Target, the DUF1330 domain-containing protein from Planktomarina temperata: MPKGYILSAHRSEANAAKKAAYNLLARDALKLAGGQVIVMAKPGSNLSVRENGIEQSTVIIKFQSYELALAAYESPQYQEALAALDGGADRDVRIFEGL

Starting antibody Fv, numbered sequentially along each chain: VH: EVQLVQSGAEVKKPGASVKVSCKASGYTITDYFMYWVRQAPGQGLEWIGEINTQNGKANFNEKFKSRATLTVDTSTSTAYLELSSLRSEDTAVYYCARGAVGGYWGQGTLVTVSS VL: DIQMTQSPSSLSASVGDRVTITCKASQNIYSVLAWFQQKPGKAPKGLIYSASTLHSGVPSRFSGSGSGTDFTLTISSLQPEDFATYYCQQLDYNTITFGQGTKVEIK

Backbone model:
């Protein structure tokens, strides 16, 4: 069965306090929904950027299906995390199905 | 009000197993991860592992992975930690907790392992 | 793995003193750091999360600061009920790591 994925790539440095509050809630929410972090890439460490890419952190989370990835984002627990983020990050968030 | 109530103190011999219960009330147990932490006498806090209460999948500190089992019984709103092949250095207070940072903690369960 | 190193391991202080405890992470943890208070025979109690945000009901004499690798817990005017052990905690997606603790004792 094709897997589901959530990619989050920051476009700029996040508000530290809001991002930290979001991270605490989002970690549990995404893991509760069956998510597994498979990429955690940070500038100056394990991230290389090309073309018009942005030198900011990138995370990919794998789910057992595309439907589960969509459901995780819409879950009440994850929506609570987004409320805590409160515009404190500018992110490219993509939810997609693998091959 | 959210409460986590743990089972009572245990005294075990080396090589035995122990099973500590953590009963949740005041919230739906499947809405949050359950965490397990221990503290040996006079020592700091040590993370044992965590369990996804929706699907029962656990993640462990590597130190405990071969000996620890985490389960949840949603019908009784109770989480369990089982630790096998006990040694004297496993003597500690064992805590369950909801929420990774300053969440709700159980009162602790003292497990004493002595010959 | 991320290691958390607290300093000092213990300190003695008087009521009214300003107390500062530090926590250093072995790599950048942004602001994903919490502080806990623990009194003997009791479970830990959350004080601060996200490096600087006080939990509800925590007195304003407690404050947290820092980001990246260096973090500080400050008690601006130590009270009798503040004699306890304090722990920092980091949370990454896969692991939780505690500092070794700092015991604050009455002088």
């Amino acid at each position: 069965m094709p897997k589901g994925y959530i990619l989050s790539a920051h476009r700029s440095e996040a508000n530290a306090a809001k991002k930290a509050a979001y991270n605490l809630l989002a970690r549990d929410a995404l893991k509760l929904a069956g998510g597994q972090v498979i990429v955690m890439a940070k500038p100056g460490s394990n991230l290389s950027v090309r073309e018009n890419g942005i030198e900011q952190s990138t995370v990919i989370i794998k789910f057992q299906s595309y439907e589960l990835a969509l459901a995780a984002y819409e879950s009440p627990q994850y929506q609570e995390a987004l409320a805590a983020l409160d515009g404190g990050a500018d992110r490219d968030v993509r939810i997609f199905e693998g091959l | 009000e959210v409460q986590l109530v743990q089972s009572g103190a245990e005294v075990k011999k080396p090589g035995a197993s122990v099973k500590v219960s953590c009963k949740a009330s005041g919230y739906t147990i499947t809405d949050y991860f359950m965490y397990w932490v221990r503290q040996a006498p006079g020592q700091g806090l040590e993370w044992i592992g965590e369990i996804n209460t929706q699907n029962g999948k656990a993640n462990f500190n590597e130190k405990f992975k071969s000996r620890a089992t985490l389960t949840v019984d949603t019908s009784t709103s109770t989480a369990y930690l089982e630790l096998s092949s006990l040694r004297s250095e496993d003597t500690a207070v064992y805590y369950c907790a909801r929420g990774a940072v300053g969440g709700y903690w159980g009162q602790g369960t003292l497990v004493t392992v002595s010959s | 793995d991320i290691q958390m190193t607290q300093s000092p391991s213990s300190l003695s202080a008087s009521v009214g003193d300003r107390v500062t405890i530090t926590c250093k992470a072995s790599q950048n943890i942004y602001s994903v750091l919490a502080w806990f208070q623990q009194k003997p025979g009791k479970a830990p109690k959350g004080l601060i999360y996200s490096a600087s945000t006080l939990h509800s009901g925590v007195p304003s004499r407690f404050s947290g600061s820092g980001s990246g690798t260096d973090f500080t817990l400050t008690i601006s005017s130590l009270q009798p009920e503040d004699f306890a052990t304090y722990y920092c905690q980091q949370l990454d997606y896969n692991t939780i790591t505690f500092g070794q603790g700092t015991k604050v004792e009455i002088k």

All structures and effects described here were predicted by computation, and none was measured.

## Light chain, position 93

The first mutant, light p.Tyr93Trp in CDR-L3, was predicted to stabilize the complex. The starting design had no reliable binding pose, whereas this one settled against the target. The backbone of Trp93 formed hydrogen bonds with target Arg27 and Lys31, and the residue lay against both, as well as Leu30, Gly35, Gln36 and Val37. The broad indole probably provided an anchor by covering this patch between helix and strand. The mutant became the running best.

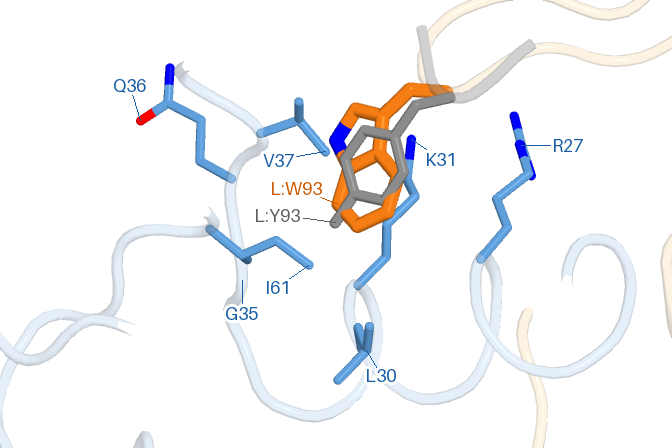
Light p.Tyr93Trp, with the old side chain in gray, the new one in orange and target residues, including Arg27, Leu30, Lys31 and Val37, in blue. Dashes in these pictures mark polar contacts in a single prediction; the text counts only contacts that most of the models share.

## Heavy chain, position 99

Heavy p.Gly99Ala left the predicted stability essentially unchanged. Glycine at this CDR-H3 position only grazed target Asp28, and alanine did the same. The added methyl group found no new partner, and Gly99 was retained.

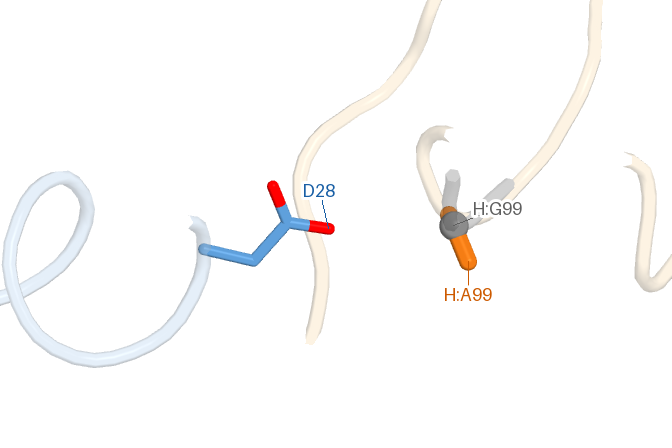
Heavy p.Gly99Ala beside target Asp28.

## Heavy chain, position 53

In CDR-H2, heavy p.Thr53Ile was predicted to destabilize the complex. Threonine had made only glancing contact with target Leu32, yet with isoleucine no dependable pose emerged. So slight a contact does not explain the result, although the hydroxyl or smaller size of threonine may have helped the loop keep its shape. The change was dropped.

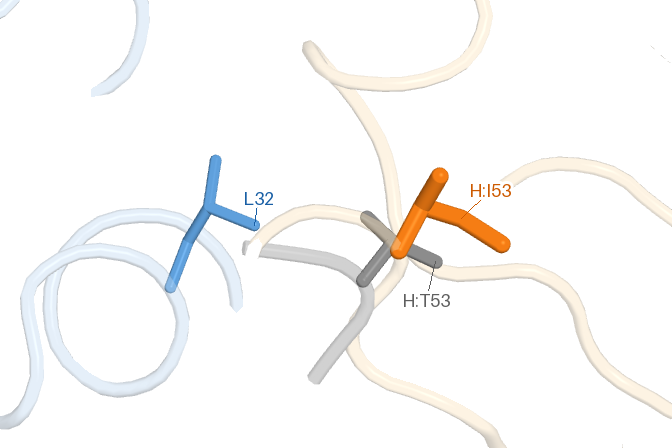
Heavy p.Thr53Ile near target Leu32.

## Heavy chain, position 52

The neighboring change, heavy p.Asn52Val, was predicted to destabilize the complex relative to the running best. Asn52 had hydrogen-bonded to the backbone of target Lys31 and Leu32 while resting against Leu32. Valine has no side-chain group capable of such bonds, which may be why the mutant could not be placed with confidence. Asparagine stayed.

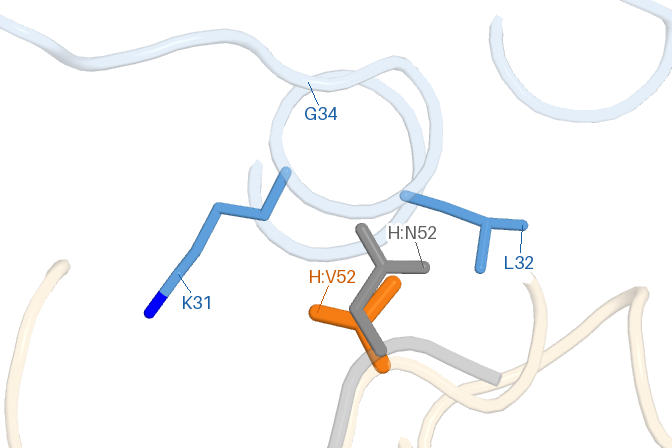
Heavy p.Asn52Val with target Lys31, Leu32 and Gly34.

## Heavy chain, position 101

A large predicted stabilization followed heavy p.Val101Lys in CDR-H3. Valine had packed against target Leu24, whereas lysine lay along Leu25 and formed a salt bridge with Glu80. The backbone of heavy Ala100 also gained a hydrogen bond to target Asp28. Lysine probably suited the site because its hydrocarbon stem could cover a leucine while its charged tip reached an acid beyond the range of valine. This mutant became the running best.

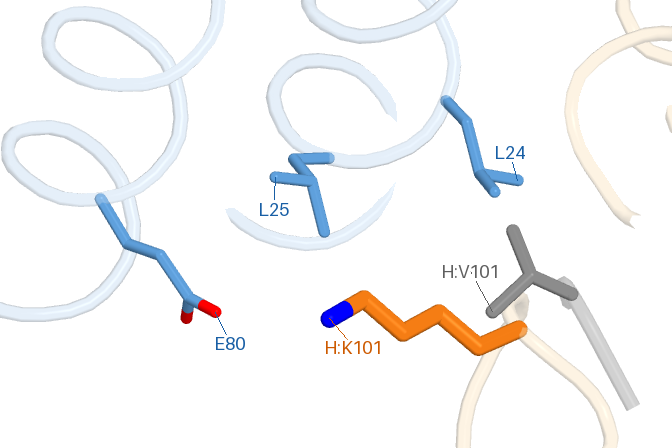
Heavy p.Val101Lys among target Leu24, Leu25 and Glu80.

## Heavy chain, position 54

Heavy p.Gln54Arg, in CDR-H2, was predicted to stabilize the complex. Both glutamine and arginine packed against target Leu32, and the new charge formed no salt bridge. Elsewhere, light Ser50 gained a hydrogen bond to the backbone of target Ala21, while heavy Asn52 lost its bond to the Leu32 backbone. These offsetting shifts gave no clear explanation for the gain. Arg54 was carried forward.

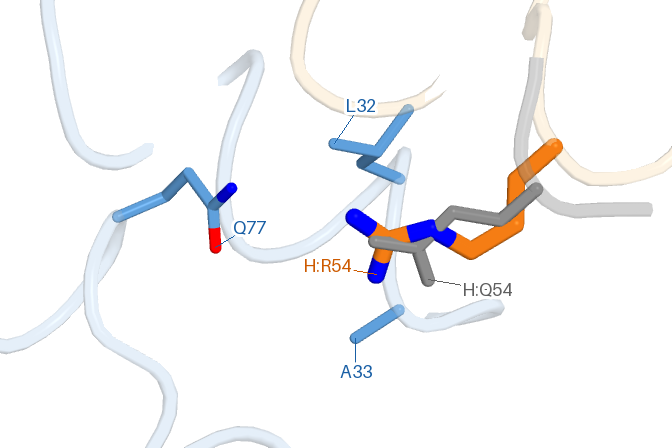
Heavy p.Gln54Arg with target Leu32, Ala33 and Gln77.

## Heavy chain, position 55

The predicted stability stayed about level with heavy p.Asn55Leu. Asparagine at this CDR-H2 position had no consistent contact with the target, and leucine merely brushed Lys31, Leu32 and Gly34. A hydrophobic group at the rim apparently buried too little surface to matter, and the running best kept Asn55.

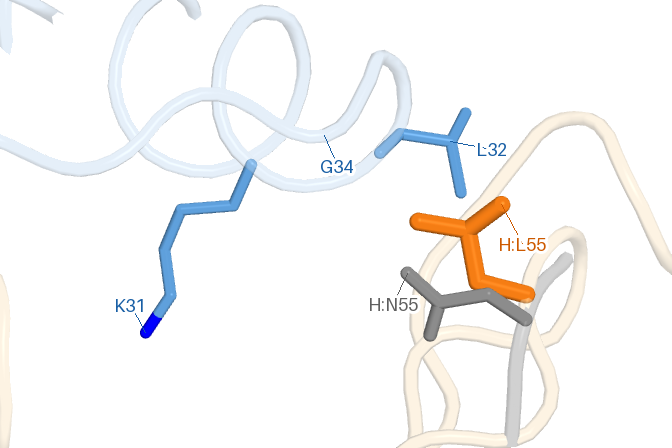
Heavy p.Asn55Leu near target Lys31, Leu32 and Gly34.

## Heavy chain, position 52 with aspartate

Heavy p.Asn52Asp was predicted to destabilize the complex severely. In the running best, Asn52 hydrogen-bonded to the backbone of target Lys31 and packed against Leu32, but the mutant had no reliable pose. Aspartate has nearly the same shape, yet it cannot donate a hydrogen bond and would present a negative charge to any nearby backbone carbonyl. Together with the valine result, this suggested that the site needed the amide as a donor. Asn52 was again retained.

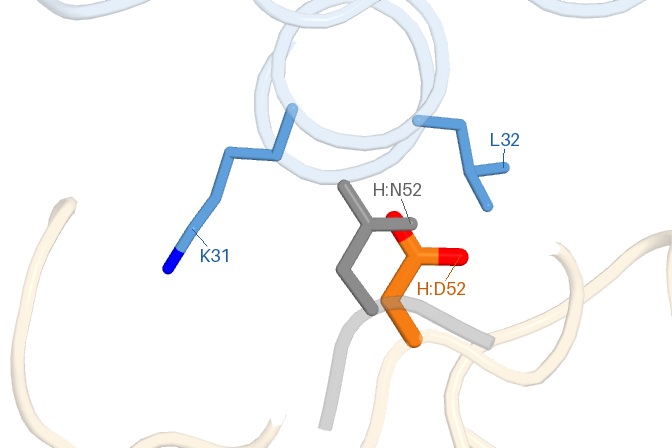
Heavy p.Asn52Asp beside target Lys31 and Leu32.

## Heavy chain, position 100

With heavy p.Ala100Val, the complex was predicted to be less stable. Ala100 in CDR-H3 had made a hydrogen bond from its backbone to target Asp28. Valine packed against Leu24 and Asp28, but that bond was absent. The branched side chain may have held the loop away from the helix, trading a well-placed polar interaction for less useful packing. Alanine was kept.

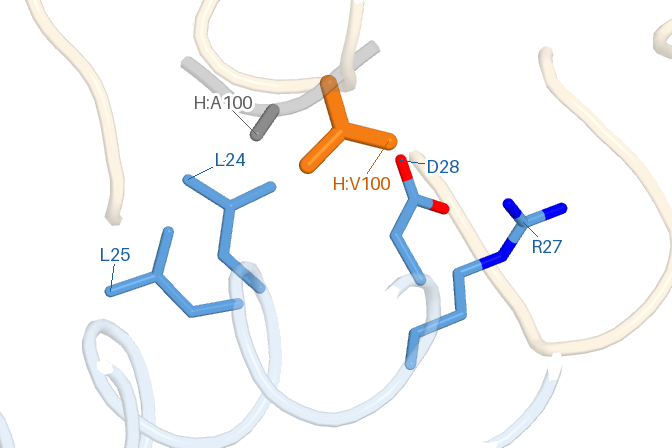
Heavy p.Ala100Val against target Leu24, Leu25, Arg27 and Asp28.

## Heavy chain, position 33

The CDR-H1 change heavy p.Phe33Leu was predicted to stabilize the complex. Leucine packed against the same target residues as phenylalanine: Asp28, Lys31 and Leu32. Heavy Asn52 regained its hydrogen bond to the Leu32 backbone, and light Trp93 gained packing against target Gly35. In exchange, hydrogen bonds from heavy Asp31 to target Gln77 and from heavy Tyr35 to target Arg27 were lost, as was a contact of heavy Lys101 with target Leu24. The smaller side chain may have let its neighbors seat better, though the mixed contacts left this uncertain. The mutant became the running best.

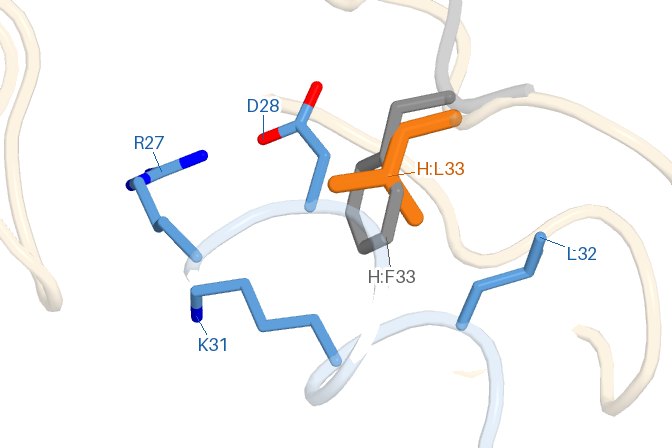
Heavy p.Phe33Leu facing target Arg27, Asp28, Lys31 and Leu32.

## Light chain, position 92

Light p.Asp92Ser made no appreciable difference to the predicted stability. This CDR-L3 residue hydrogen-bonded to target Arg27 through its backbone, which serine did equally, so the side chain probably mattered little. Heavy Tyr35 gained a hydrogen bond to Arg27, while light Leu91 lost its packing there. Asp92 remained in place.

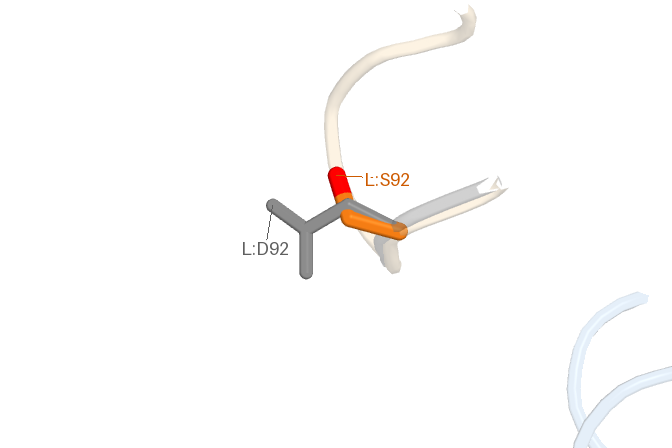
Light p.Asp92Ser, with no target residue near enough to be drawn.

## Heavy chain, position 99 revisited

Made again on the current running best, heavy p.Gly99Ala was predicted to destabilize the complex. As before, both residues only skimmed target Asp28, so the contacts did not account for the different outcome. With Lys101 now engaged, the loop may have depended more on the conformational freedom of glycine. Gly99 was kept.

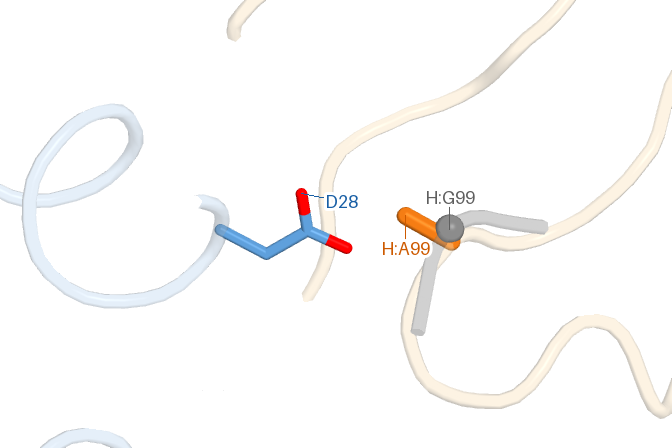
Heavy p.Gly99Ala in the later design, next to target Asp28.

## Light chain, position 91

A loss of predicted stability accompanied light p.Leu91Pro in CDR-L3. Leucine had packed against target Leu24 and Arg27, which proline scarcely reached, and light Val32 also lost its contact with Leu24. A hydrogen bond from heavy Tyr35 to Arg27 appeared but did not compensate. The short, rigid ring probably left this part of the helix poorly covered, and the change was discarded.

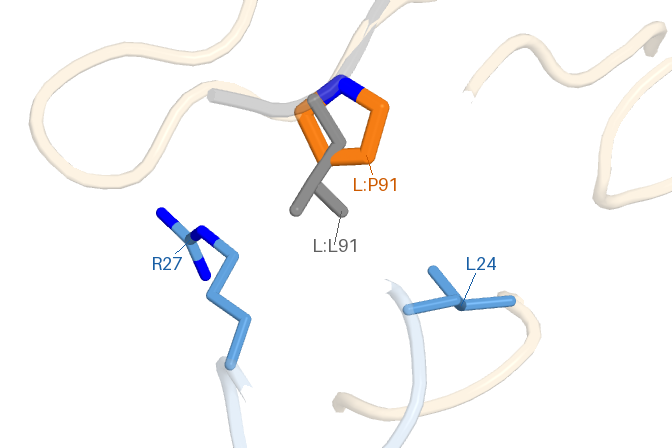
Light p.Leu91Pro opposite target Leu24 and Arg27.

## Light chain, position 96

Light p.Ile96Leu was predicted to be roughly neutral. Isoleucine in CDR-L3 had marginal contact with target Arg27, and leucine had no lasting contact at all. The bond from heavy Tyr35 to Arg27 appeared here too, again without a net benefit. The position seemed peripheral, and Ile96 stayed.

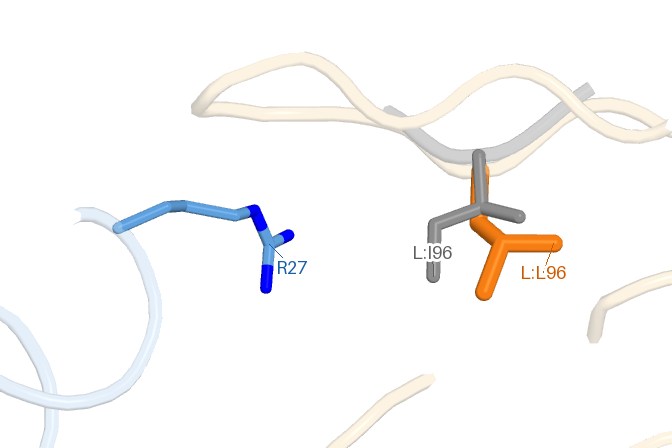
Light p.Ile96Leu near target Arg27.

## Light chain, position 93 revisited

The reversion light p.Trp93Tyr was predicted to destabilize the complex. Tyrosine kept the backbone hydrogen bonds to target Arg27 and Lys31 and still packed against them and Val37. It added a hydrogen bond to the Gly35 backbone, and heavy Tyr35 gained one to Arg27, but packing against Leu30, Gly35 and Gln36 was lost. The wider coverage of the indole appeared to be worth more than the added polar bonds, so Trp93 was retained.

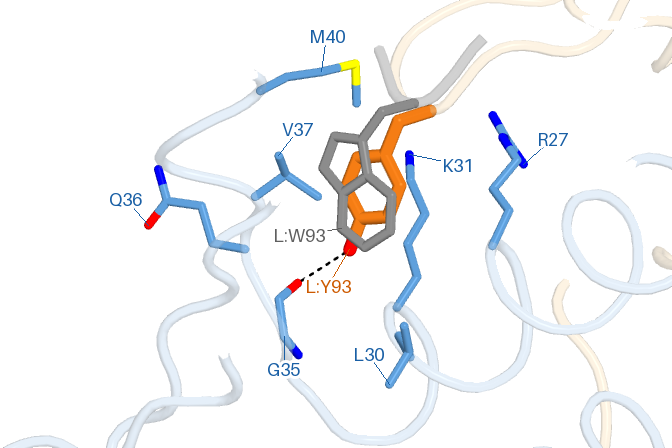
Light p.Trp93Tyr with target residues including Arg27, Leu30, Lys31, Gly35, Gln36 and Val37.

## The resulting design

The best design overall combined light p.Tyr93Trp with heavy p.Phe33Leu/p.Gln54Arg/p.Val101Lys. It had a confidently modelled interface and was predicted to form a far more stable complex than the starting Fv.

Its sequence: VH: EVQLVQSGAEVKKPGASVKVSCKASGYTITDYLMYWVRQAPGQGLEWIGEINTRNGKANFNEKFKSRATLTVDTSTSTAYLELSSLRSEDTAVYYCARGAKGGYWGQGTLVTVSS VL: DIQMTQSPSSLSASVGDRVTITCKASQNIYSVLAWFQQKPGKAPKGLIYSASTLHSGVPSRFSGSGSGTDFTLTISSLQPEDFATYYCQQLDWNTITFGQGTKVEIK

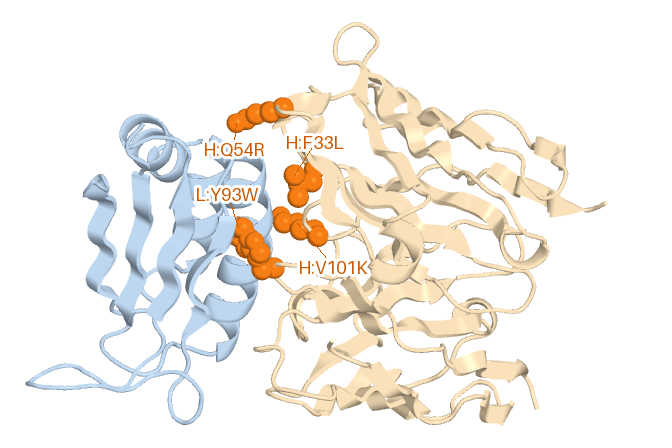
The final complex, with the target in pale blue, the binder in pale orange and the side chains that differ from the start as orange spheres.

## What the predictions favored

The interface centered on the target helix from Ala20 to Leu32. The predictions favored a broad aromatic residue at light 93, covering target Leu30 and Gly35 to Val37, and a long, positively charged one at heavy 101, spanning Leu25 and reaching Glu80. Heavy 52 needed an amide able to bond with the target backbone at Lys31 and Leu32. Around Leu32, leucine was preferred to phenylalanine at heavy 33 and arginine to glutamine at heavy 54, for less certain reasons.

Light Leu91, Val32 and Tyr49 supplied hydrophobic cover for target Leu24. Heavy Glu50 formed salt bridges with target Arg27 and Lys31, while heavy Tyr35 and the Ala100 backbone bonded to Asp28. Of these supporting positions, only light 91 and heavy 100 were varied.

The predictions disfavored extra bulk at heavy 99 and 100 in the finished loop, valine or aspartate at heavy 52, isoleucine at heavy 53 and proline at light 91. Changes to side chains that contributed little contact, at heavy 55 and light 92 and 96, offered no predicted advantage.